The target was the UPF0246 protein JMN32_19960 from Bacteroidota.

Target sequence: MIAIVSPAKTLDFETEYSHEHTLPRFQKEALELIDELKKRSEEDISTLMSISDKLAELNVERYHNFTKKKDPAHAKQAVFAFQGDVYQGLQAETFSQEELEYSQQHFRILSGLYGLIRPLDLIQPYRLEMGTRLKVSEHANLYEFWQDKIAKQLKKDLKAQGDNLLINLASNEYFKSVDTKQLKARIIDVDFKDHKNGEYKIISFYAKKARGLMSRFIIKNQPTTVEELKAFDYEGYYFDEKNSTEDLLAFKRG

Starting minibinder sequence: LSVDVSTADGRRLVELALEIVAAYRNNDHEAFAAALDEHEALAERMGAAAEPVRDRLMEVDDVPDGGDIPEPELDEFDRQLQRLHGLANQ

Every structure and binding outcome here was computed, not measured in an experiment.

The first step was V3I+G66A. Binder V3 had no lasting contact, while the loop backbone at G66 hydrogen-bonded to target R211. Afterward, the binder was predicted to hold on more loosely than the starting design, which remained the template. No reliable pose emerged. Alanine may have restricted the loop, though neither substitution was tested alone.

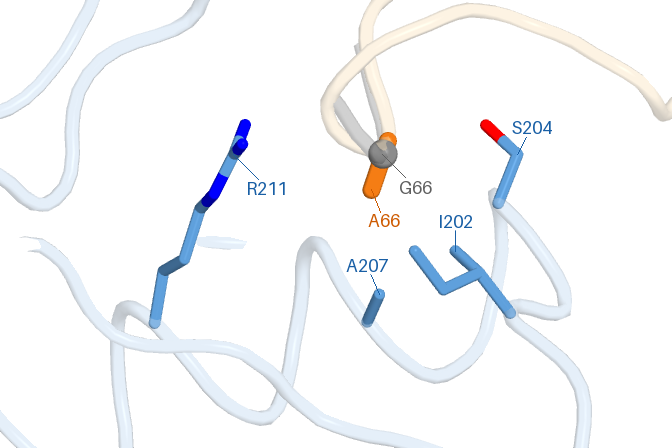
G66A near target I202, S204, A207 and R211, with the old side chain gray, the new one orange and target residues blue. The close-ups each come from a single predicted structure, whose polar contacts are dashed; the discussion ignores those that don't recur across predictions.

D65Y replaced a loop aspartate that touched target S171 and N172 and hydrogen-bonded to N172 and, through its own backbone, R211. The model indicated severely impaired binding, and the template stayed. The binder could not be placed with confidence, but a bulky ring plausibly suited this polar spot poorly.

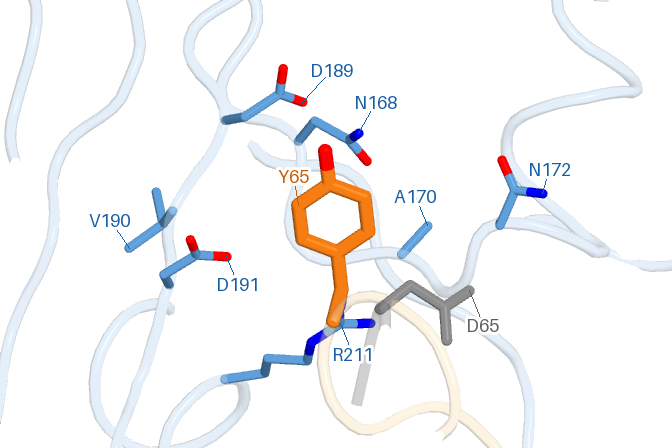
D65Y among target residues including N172 and R211.

In helix 2, A33L+D37E changed an alanine resting on target Y206 and an aspartate salt-bridged to target K196. Predicted affinity turned out far lower, so both were dropped. Without a dependable pose, crowding by the longer side chains was only a guess.

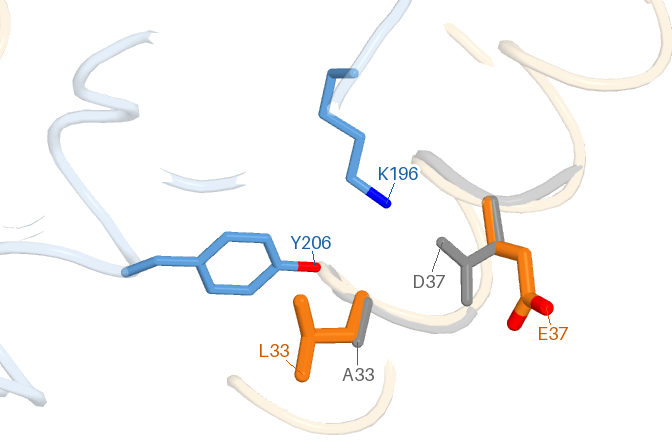
A33L+D37E laid onto the template's pose, beside target K196 and Y206.

Next came D61I in helix 3, where aspartate lay against target I203 and S204 and hydrogen-bonded to the S204 backbone. The computed verdict was a large improvement, and this variant became the template. I61 packed against I203 and shared a backbone-to-backbone hydrogen bond with S204, although binder N27 and H29 lost their bonds to target D85. Covering the nonpolar I203 with isoleucine probably avoided the cost of stripping water from a charge.

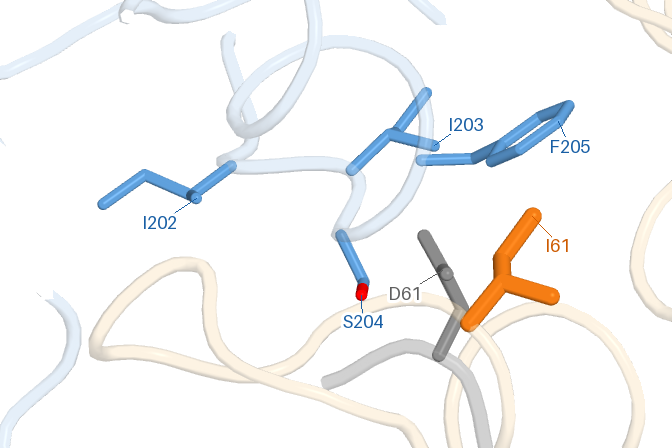
D61I beside target I202, I203, S204 and F205.

F32Y+D62V altered a helix 2 ring touching target I203, F205 and Y206, and a loop aspartate touching target K201. When modeled, the pair appeared to enhance binding greatly, and both were carried forward. Each position kept its partners, and binder H29 regained its bond to target D85. Valine may have suited the hydrocarbon stem of K201, or tyrosine a partly exposed edge, but their contributions could not be separated.

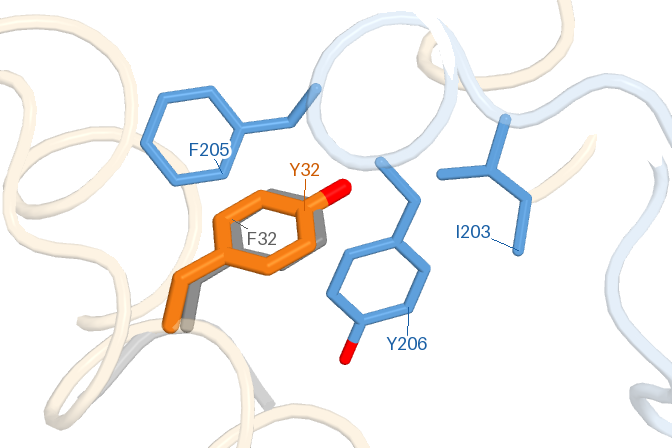
F32Y beside target I203, F205 and Y206.

G67Y+E71Y replaced a loop glycine whose backbone bonded to target S204 and a helix 4 glutamate that grazed target K9. The resulting binder was expected to grip far more loosely than the template and was set aside. Y67 kept the backbone bond and reached target S6, V86, S171, K208 and R211, while Y71 hydrogen-bonded to K9. These added contacts did not explain the loss; strain in the loop was one possibility.

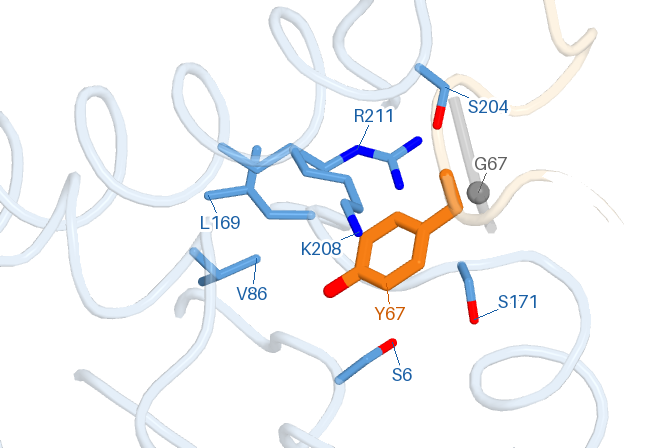
G67Y among target S6, V86, S171, S204, K208 and R211.

V63I enlarged a loop valine that paired backbones with target I202 and leaned on S204. The model showed essentially unaltered binding, so valine stayed. Isoleucine made the same contacts, suggesting that either branched side chain could support this stretch of backbone.

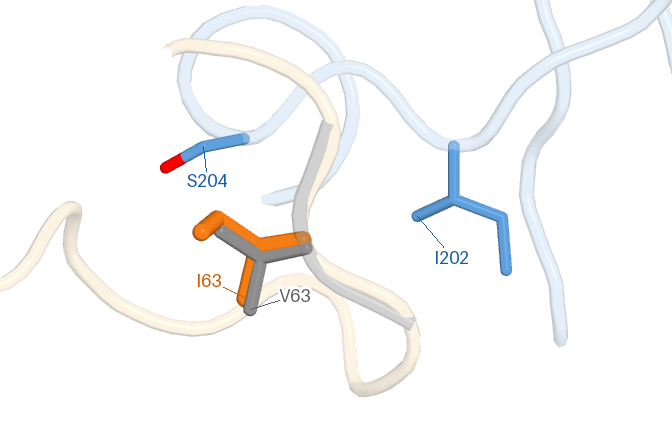
V63I beside target I202 and S204.

Back in helix 2, L36H swapped a leucine lying against target K196 and Y206. Predicted affinity came out about the same, and the template kept leucine. Histidine held on to K196 but lost Y206, and binder Y32 lost target I203. Some of the packing here was apparently dispensable.

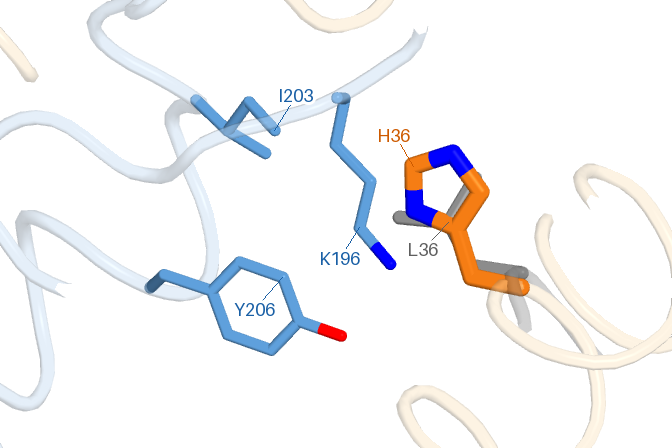
L36H near target K196, I203 and Y206.

Y32F+E40A removed the hydroxyl from the ring on target I203, F205 and Y206, and shortened a helix 2 glutamate that salt-bridged target K196 and bonded to the N197 backbone. The predicted verdict was no real change, and neither was kept. F32 retained the ring's partners, A40 only brushed K196 and N197, and binder H29 lost its bond to target D85. The salt bridge may have been worth little, as exposed ones often are.

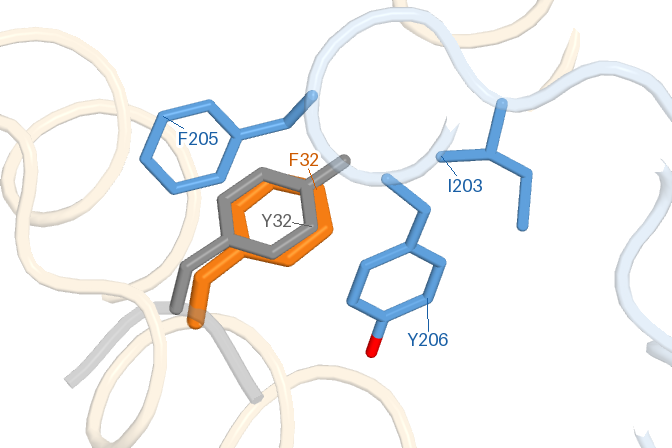
Y32F beside target I203, F205 and Y206.

Y32W put a larger ring in place of the tyrosine on target I203, F205 and Y206. In the model, this appeared to leave binding largely unaffected, so tyrosine remained. Tryptophan touched F205 and Y206 but not I203, while contacts around target D85 and Q88 shifted. The patch seemed to accept several aromatic shapes.

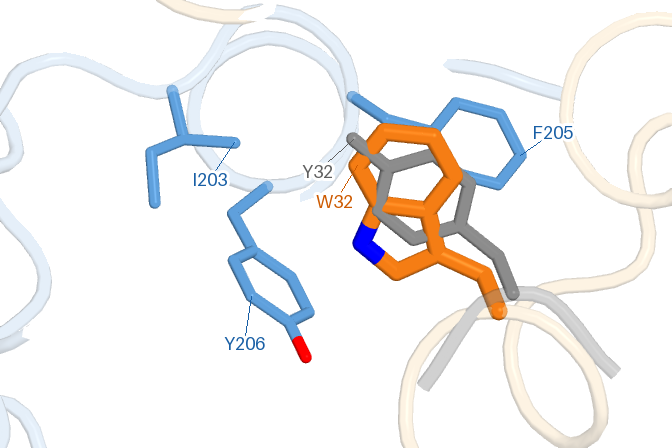
Y32W beside target I203, F205 and Y206.

V63A+D65F changed the loop valine on target I202 and S204 along with the aspartate bonded to target N172 and R211. With both substitutions, the binder's predicted hold was far weaker than the template's, and they were discarded. No trustworthy pose was found. The result echoed D65Y, hinting that an aromatic ring fit poorly at 65, though trimming V63 could also have contributed.

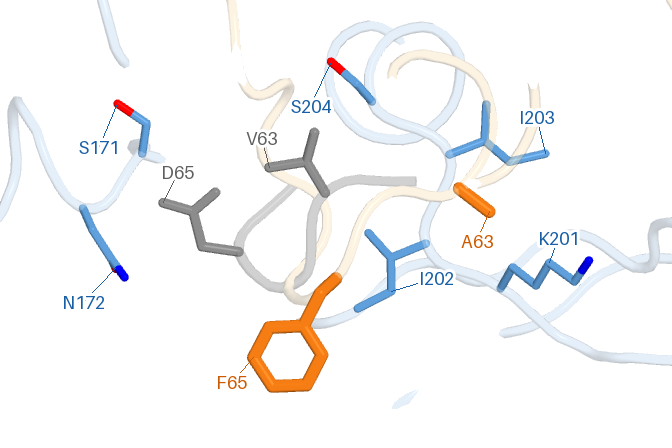
V63A+D65F laid onto the template's pose, near target S171, N172, I202 and S204.

H29D+E40L changed two residues of helix 2. Histidine had bonded to target D85 and touched F205 and K209, while glutamate had engaged target K196 and N197. The model pointed to improved binding, making this the new template. D29 gave up D85 but formed a salt bridge with K209, despite the nearby negative charge of target E235. L40 rested on K196 and N197, and binder R54 and M58 picked up contacts with N197. The new charge pair, the rearranged packing or both could have accounted for the gain.

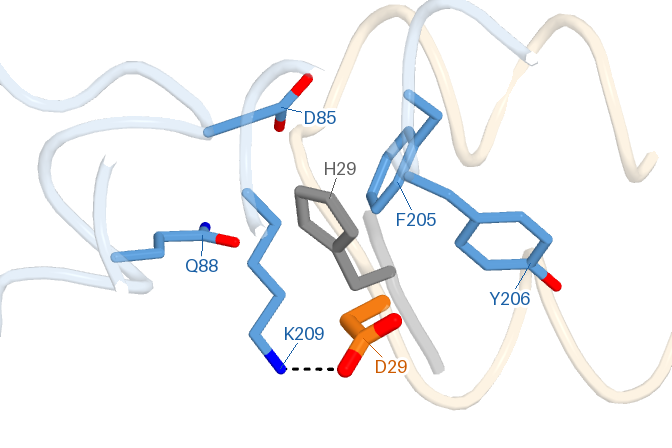
H29D near target D85, Q88, F205, Y206 and K209.

Y32F+I61L revisited the ring on target I203, F205 and Y206 and the isoleucine on target I203 and S204. Computed affinity turned out lower, and the template stood. F32 kept its partners. L61 retained the backbone bond to S204 but lost I203, and binder M58 left target N197. Since Y32F had been tolerated alongside E40A, leucine's different branching was the likelier cause, though it was not isolated.

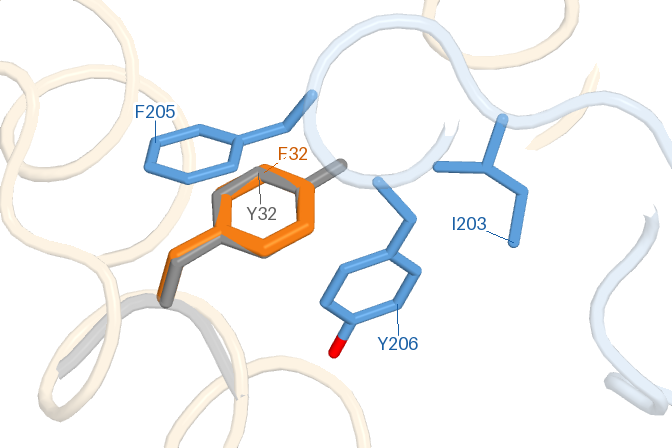
Y32F with target I203, F205 and Y206.

I61L+V63G changed two residues that paired backbones with the target: I61, bonded to target S204 and packed against I203, and V63, bonded to target I202 and packed against S204. The modeled verdict was severe impairment, so neither was adopted. L61 kept only its backbone bond, and G63 scarcely reached I202 and S204. Binder Y32 also lost I203, while binder I69 gained S204. Glycine's flexibility may have loosened the pairing, compounding the lost packing.

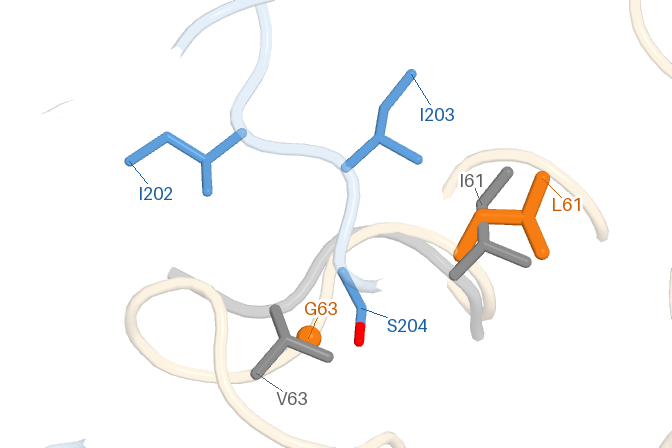
I61L+V63G beside target I202, I203 and S204.

The best design overall carried H29D+F32Y+E40L+D61I+D62V. It had a confidently modeled interface and was predicted to bind far better than the start.

Final sequence: LSVDVSTADGRRLVELALEIVAAYRNNDDEAYAAALDEHLALAERMGAAAEPVRDRLMEVIVVPDGGDIPEPELDEFDRQLQRLHGLANQ

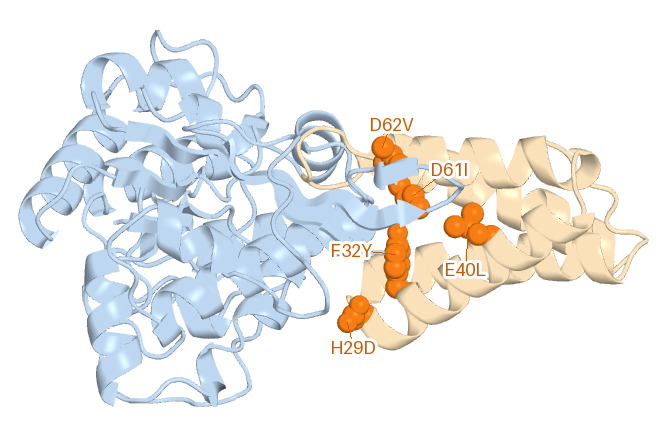
The final complex, with the target pale blue, the binder pale orange and side chains that differ from the start as orange spheres.

For this target, the predictions favored a binder that paired backbones with target I202 and S204 and covered I203, F205 and Y206. Isoleucine at binder position 61 had the clearest support. Position 63 accepted valine or isoleucine, 32 accommodated several aromatic rings, and 36 tolerated histidine as well as leucine. V62 against target K201 was favored together with Y32, as was D29 facing target K209 together with L40 on target K196.

The predictions also favored keeping the binder's D65, G66 and G67, whose hydrogen bonds reached target N172, R211 and S204. They argued against aspartate at 61 and aromatic rings at 65. Enlarging the loop glycines, lengthening 33 and 37, placing leucine at 61 or shrinking 63 also looked risky, although each of those warnings came from paired substitutions.